The starting design is a 120-residue nanobody (VHH) directed at the protein with UniProt accession P30636. All structures and binding outcomes described here are computed rather than measured.

Target sequence: MSKKLKPFEILEDSCASVCIWLNGEPTAISNRAENLWNKAKYRVATDGAVNEILKRKSFVEWPHIICGDFDSINKQIDTKNAKVVHLPDQDYTDLSKSVQWCLEQKTLTSWEFENIVVLGGLNGRFDHTMSTLSSLIRFVDSQTPVIVLDSRNLVLAVPTGDSNLDVNLEMTTKMCGIIPIVQKETIVSSIGLKYEMENLALEFGKLISTSNEVTTSQVFLKSSSSLIFSIELENWVYKLDSL

Starting design: EVQLVESGGGLVQPGRSLTLSCAASGFTFSSYYYGWYRQAPGKQRELVAAIEEQGKLSIDSVRGRFTISRDNAKNSIYLQMNSLRPEDTALYYCARYTTGKIALKGFDYWGQGTQVTVSS

Structure prediction before any mutation:
Amino acid sequence: MSKKLKPFEILEDSCASVCIWLNGEPTAISNRAENLWNKAKYRVATDGAVNEILKRKSFVEWPHIICGDFDSINKQIDTKNAKVVHLPDQDYTDLSKSVQWCLEQKTLTSWEFENIVVLGGLNGRFDHTMSTLSSLIRFVDSQTPVIVLDSRNLVLAVPTGDSNLDVNLEMTTKMCGIIPIVQKETIVSSIGLKYEMENLALEFGKLISTSNEVTTSQVFLKSSSSLIFSIELENWVYKLDSL
Amino acid sequence: EVQLVESGGGLVQPGRSLTLSCAASGFTFSSYYYGWYRQAPGKQRELVAAIEEQGKLSIDSVRGRFTISRDNAKNSIYLQMNSLRPEDTALYYCARYTTGKIALKGFDYWGQGTQVTVSS
Repeated sequence: MSKKLKPFEILEDSCASVCIWLNGEPTAISNRAENLWNKAKYRVATDGAVNEILKRKSFVEWPHIICGDFDSINKQIDTKNAKVVHLPDQDYTDLSKSVQWCLEQKTLTSWEFENIVVLGGLNGRFDHTMSTLSSLIRFVDSQTPVIVLDSRNLVLAVPTGDSNLDVNLEMTTKMCGIIPIVQKETIVSSIGLKYEMENLALEFGKLISTSNEVTTSQVFLKSSSSLIFSIELENWVYKLDSL
Repeated sequence: EVQLVESGGGLVQPGRSLTLSCAASGFTFSSYYYGWYRQAPGKQRELVAAIEEQGKLSIDSVRGRFTISRDNAKNSIYLQMNSLRPEDTALYYCARYTTGKIALKGFDYWGQGTQVTVSS
């Protein structure tokens, strides 16, 4: 049976999500991202994000959890009632450690949530963006989906095998990419894209699928390795202004 | 010298079939990938189908109707076009591409094209 991927559920009012604010890149956080943060069941900020959250204190709720190694956090910053979690392991990125910690809370503290949504991982330093993609691939087989979102992009990993991806066509421009970032040849077949693939070999540095377009609300992907799927979000503010 | 020569176009009635052929010469055929593009009057050139060694890509509007294939022994690429519609009317181009891109601008050599006209 194919795996069902429902990444647009994070945008629904009834979805119970953990929201991780990864770092404080100011241009990556939109009104949509602030709303997702404020309505999240659990709000987790990495230590690099705290200063940006403070700058936005009139618009965003304070975190439930502040985590990291705390080399970059100002000790004079009032953590208020947030729980401080020390994640000192230098062998893993801030995102990988934060996601792993959140997943452990399902068993250790009985946290209940359906998704992990990540803010602030697609902008700023480019090597951090690559690290975000690496972390998505690392957690691709998690029973709890990990989705990265900014003002323009929704990004997730697609596992090996058959996947059915639910797309909310009203929330997207439909422009999408299928990126074979795993370091090997990836054989892909698809249904529901403008450029359909039939056992097409993709490989980073050889052939990737960019500027593709979803054509249905149900996209089928068959892949021999994990993939990054990106889709461009509709800009609600711009669309309303054009009326 | 690199040459791609298309043939097999013509005037056909809706619902009929055509097979386009592209004969390649002047290079090692098996070392490359290929595509068929089309350009209708007043429209941009669009990718119709592409083929690697075994894998294929096609646009959704022709899925189930058009099939790309290659014959390395004959240095040829084919486009089998079934259930033709008036909107398939276009100049069809054979193109060669290298690895790293499937896009309208990623091909390095083009044929001169063969006209397909679908009308009653």

Residues are numbered sequentially along each chain, not by an antibody scheme. The binder's CDR2 and adjoining framework run alongside a target strand, with K56, S58 and D60 making backbone hydrogen bonds to target E198, E196 and K194, respectively. Binder L47, L57 and I59 gather around target Y195, while binder E52, L57 and I102 meet target L200. CDR3 also bonds to the backbone of target K206.

Each step mutates the parent sequence, meaning the best design so far, and is compared with it.

## Step 1

Q: How does S58W, in CDR2, fare?

A: It ranks far worse and is dropped. Binder S58 pairs with the backbone of target E196, but with tryptophan the binder cannot be placed reliably. The large indole may be hard to fit beside the paired strands.

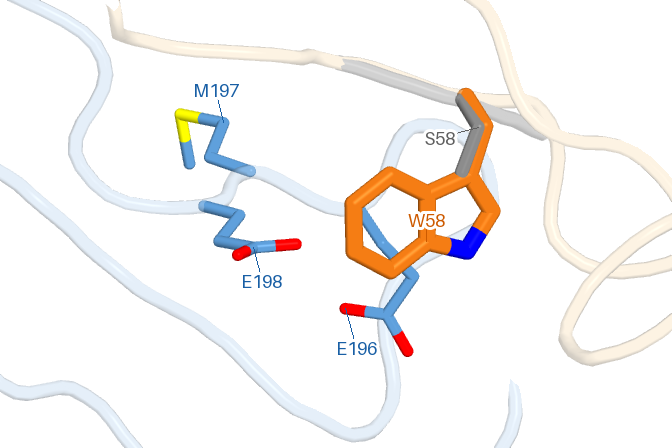
S58W with target E196, M197 and E198; close-ups show the old side chain in gray, the new one in orange and target residues in blue. Only one of the repeated predictions is pictured each time, with dashes for its possible hydrogen bonds; the text counts only contacts that most of the models share.

## Step 2

Q: What does G100D do in CDR3?

A: The ranking is about the same, so G100 stays. Glycine's backbone bond to target K206 gives way to glancing contact with G205 and K206. Binder K101 and I102 gain backbone bonds to target L207 and K206, while binder I59 and T99 lose contacts. The gains and losses may cancel.

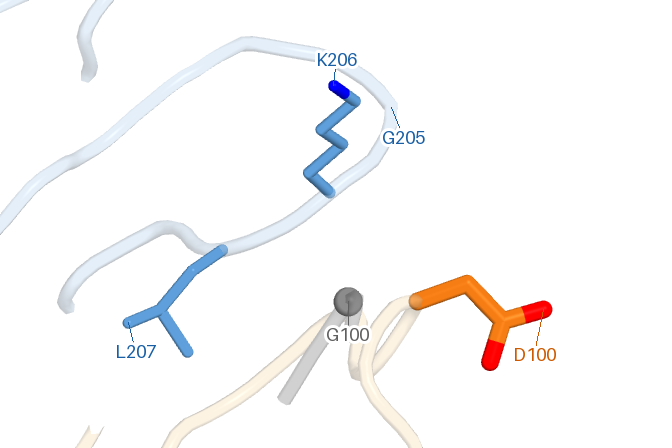
G100D with target G205, K206 and L207.

## Step 3

Q: What happens with S58Y?

A: It performs much like the parent sequence in silico and is not kept. Tyrosine retains the backbone bond to target E196 and rests against E198, which also gains a salt bridge from binder R63. Binder T99 and G100 lose their interactions with target K206, possibly offsetting this.

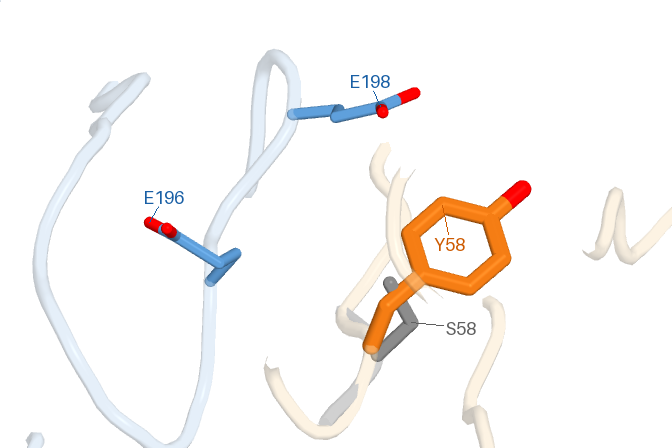
S58Y with target E196 and E198.

## Step 4

Q: How does S58H compare?

A: It ranks better and joins the parent sequence. Histidine makes the same backbone bond to target E196 as serine, so the contacts do not explain the gain. A compact polar ring may suit this acidic stretch better than serine or the larger aromatics.

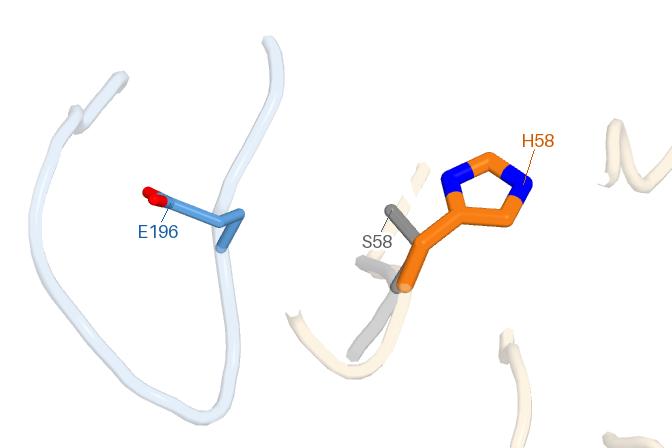
S58H with target E196.

## Step 5

Q: What follows from L57R, also in CDR2?

A: The modelled interaction gets far weaker, and L57 stays. Leucine lies against target Y195 and L200, whereas the arginine variant has no dependable binding position. A long, charged side chain probably suits this hydrophobic patch poorly.

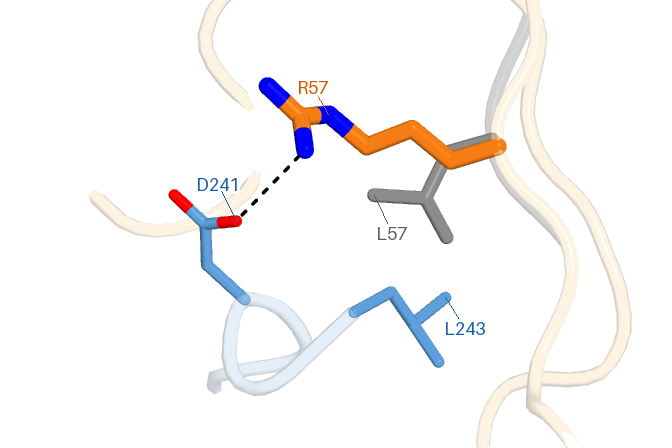
L57R, with the old binder overlaid on the new pose and target D241 and L243 drawn.

## Step 6

Q: What is the effect of L57M?

A: Predicted binding is about unchanged, and the mutation is set aside. Methionine still meets target Y195 but trades L200 for E196, and binder G100 loses its backbone bond to target K206. A flexible nonpolar chain seems to be an adequate substitute here.

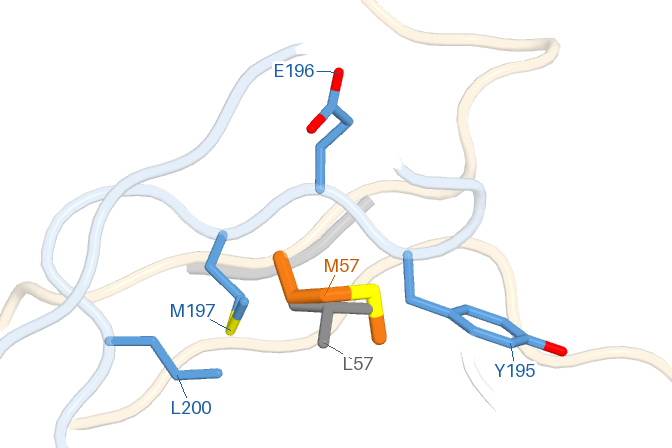
L57M with target Y195, E196, M197 and L200.

## Step 7

Q: How does the design respond to K56Y in CDR2?

A: It underperforms by a wide margin in silico, so K56 remains. Lysine bonds through its backbone to target E198, and with tyrosine the placement of the whole binder becomes uncertain. That backbone contact alone does not explain why the side chain matters so much.

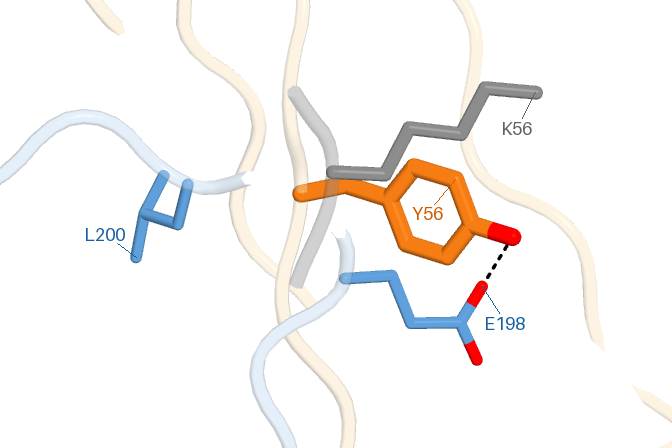
K56Y with target E198 and L200.

## Step 8

Q: Where does L57I rank?

A: It ranks slightly better and is carried forward with S58H. Isoleucine contacts target Y195 and L200, as leucine does. Side chains that branch near the backbone favor an extended strand, which may account for the small gain.

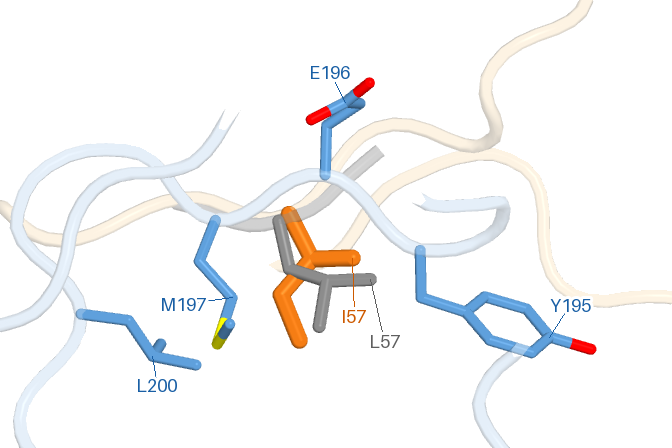
L57I with target Y195, E196, M197 and L200.

## Step 9

Q: What does G55V do in CDR2?

A: The variant is predicted to bind far more weakly and is discarded. Glycine only grazes target E198, N199 and L200, yet valine leaves no trustworthy model of the complex. The loop may need a backbone shape that glycine adopts easily, or may lack room for a side chain.

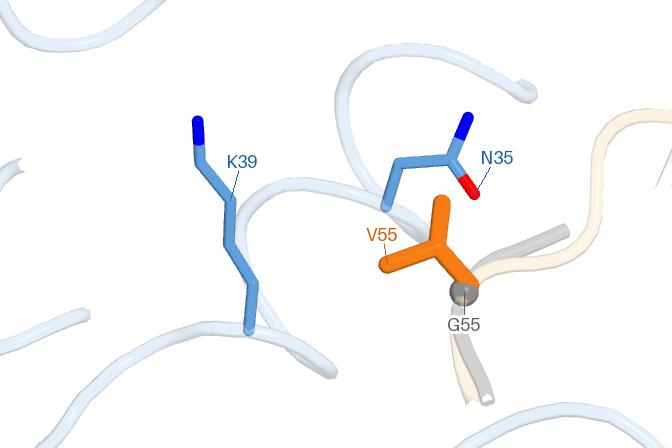
G55V, with the old binder overlaid on the new pose and target N35 and K39 drawn.

## Step 10

Q: How does K56Q fare?

A: It ranks far worse, leaving the parent sequence unchanged. Lysine here leans against target E198 as well as bonding to its backbone, while the glutamine variant finds no convincing position. Lost positive charge is one possibility, but lysine makes no salt bridge, so the cause is unclear.

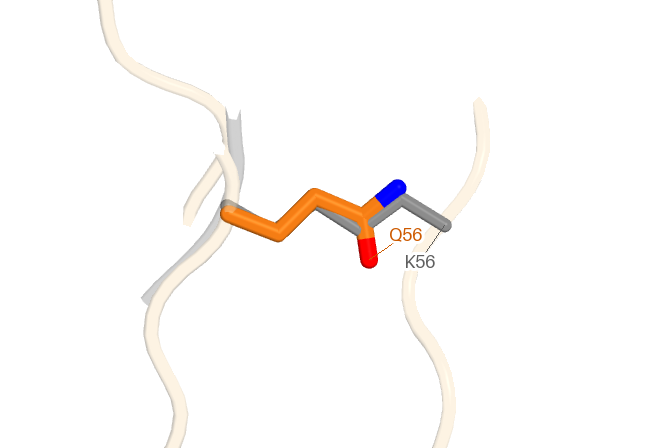
K56Q, with the old binder overlaid on the new pose and no target residue near enough to draw.

## Step 11

Q: What happens with K101S, in CDR3?

A: The modelled interaction gets stronger, and the mutation is kept. Lysine only brushes target K206, whereas serine hydrogen-bonds to target T210, including its backbone. Binder A103 also gains contact with target Y195 and S211. The short hydroxyl side chain plausibly lets the loop settle closer.

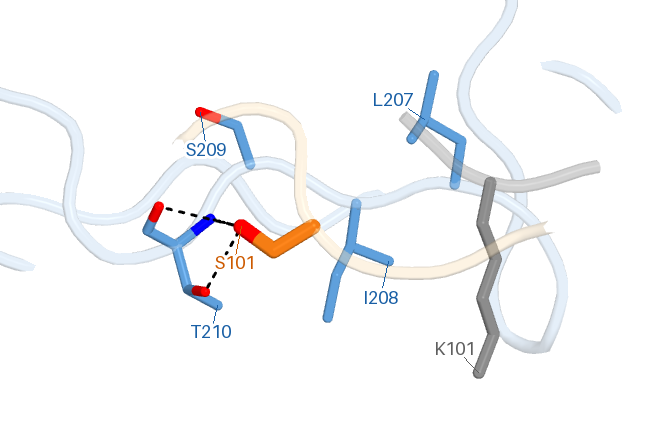
K101S, with the old binder overlaid on the new pose and target L207, I208, S209 and T210 drawn.

## Step 12

Q: What is the effect of E52F, in CDR2?

A: It outperforms the parent sequence in silico and is adopted. Glutamate touches target L200 and A201 and bonds to the A201 backbone. Phenylalanine instead spans target L200 and L207, while binder Q54 picks up contact and a backbone bond with A201. Covering the leucines with a nonpolar ring seems to outweigh the contacts lost at target E198 and K206.

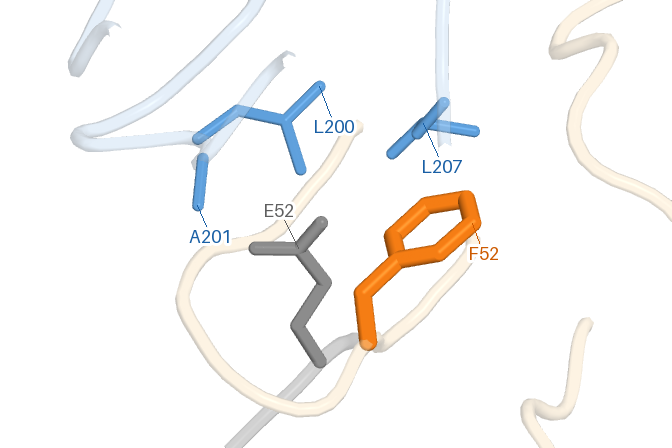
E52F with target L200, A201 and L207.

## Step 13

Q: How does F52V compare?

A: This variant is predicted to bind more weakly, so F52 stays. Valine still reaches target L200 and L207, but binder Q54 loses its hold on target A201, and binder H58 loses a hydrogen bond to target E198. New backbone bonds from binder G100 apparently do not compensate. Valine may be too small to support the same CDR2 arrangement.

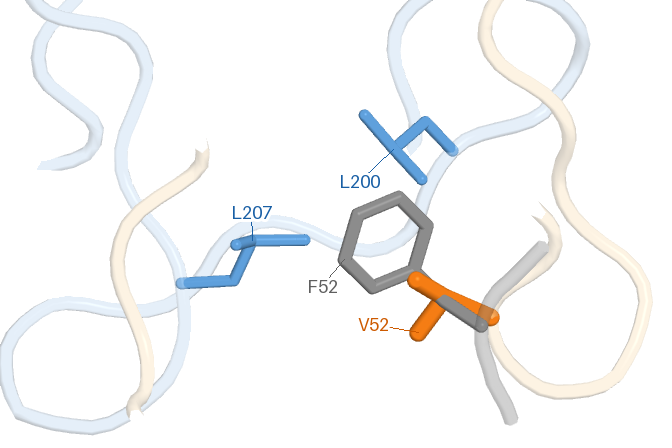
F52V with target L200 and L207.

## Step 14

Q: What follows from K56I?

A: It ranks about level with the parent sequence and is not kept. Isoleucine preserves the backbone bond to target E198 and adds packing there, while binder H58 and D60 gain contacts with target E196. Positive charge at position 56 thus looks dispensable, at least in this parent sequence. Isoleucine's preference for strands may help, though tyrosine and glutamine are tested in earlier backgrounds, which limits the comparison.

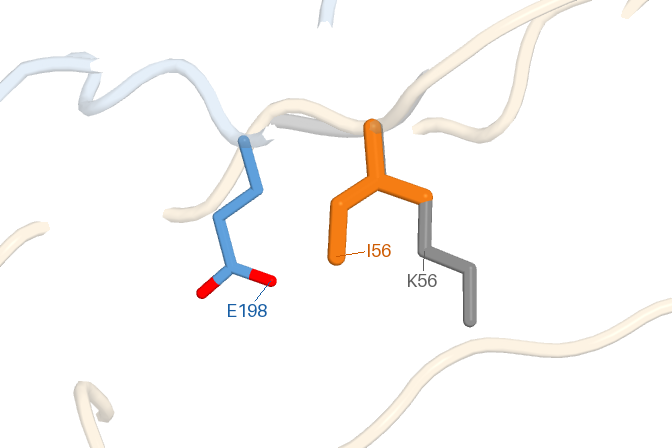
K56I with target E198.

## The resulting design

The best design overall is E52F+L57I+S58H+K101S. It ranks far better than the start, and its interface is predicted with confidence.

Final sequence: EVQLVESGGGLVQPGRSLTLSCAASGFTFSSYYYGWYRQAPGKQRELVAAIFEQGKIHIDSVRGRFTISRDNAKNSIYLQMNSLRPEDTALYYCARYTTGSIALKGFDYWGQGTQVTVSS

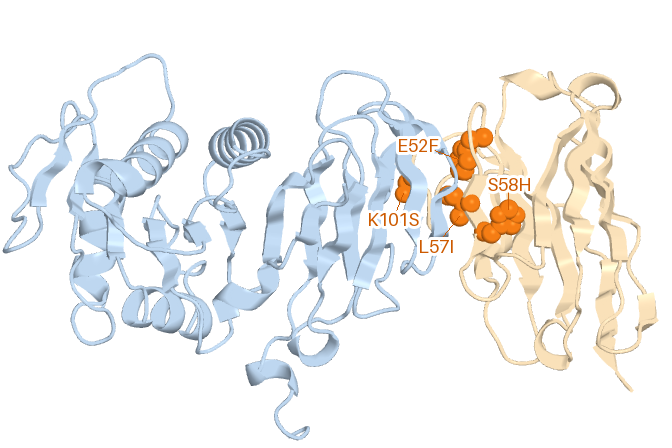
The whole final complex, with the target in pale blue, the binder in pale orange and the side chains that differ from the start as orange spheres.

## What this target wants from a binder

The predictions favor a binder that pairs with target K194, E196 and E198 through the backbone of its positions 60, 58 and 56, while covering the nearby hydrophobic surface. Binder L47, I57 and I59 surround target Y195, and binder F52 and I102 between them cover target L200 and L207.

In CDR2, they favor a large nonpolar ring at 52 and a hydrophobic side chain at 57, with isoleucine slightly ahead. Histidine leads at 58 and hydrogen-bonds to target E198 in the final model. Lysine or isoleucine serves at 56, and glycine is worth keeping at 55. In CDR3, a small hydroxyl side chain at 101 suits target T210.

The substitutions to avoid, by these predictions, are valine at 55, tyrosine or glutamine at 56, arginine at 57 and tryptophan at 58, with a milder penalty for shrinking F52 to valine. The largest losses all fall within binder positions 55 to 58, where the side chains matter even when the main contact is through the backbone.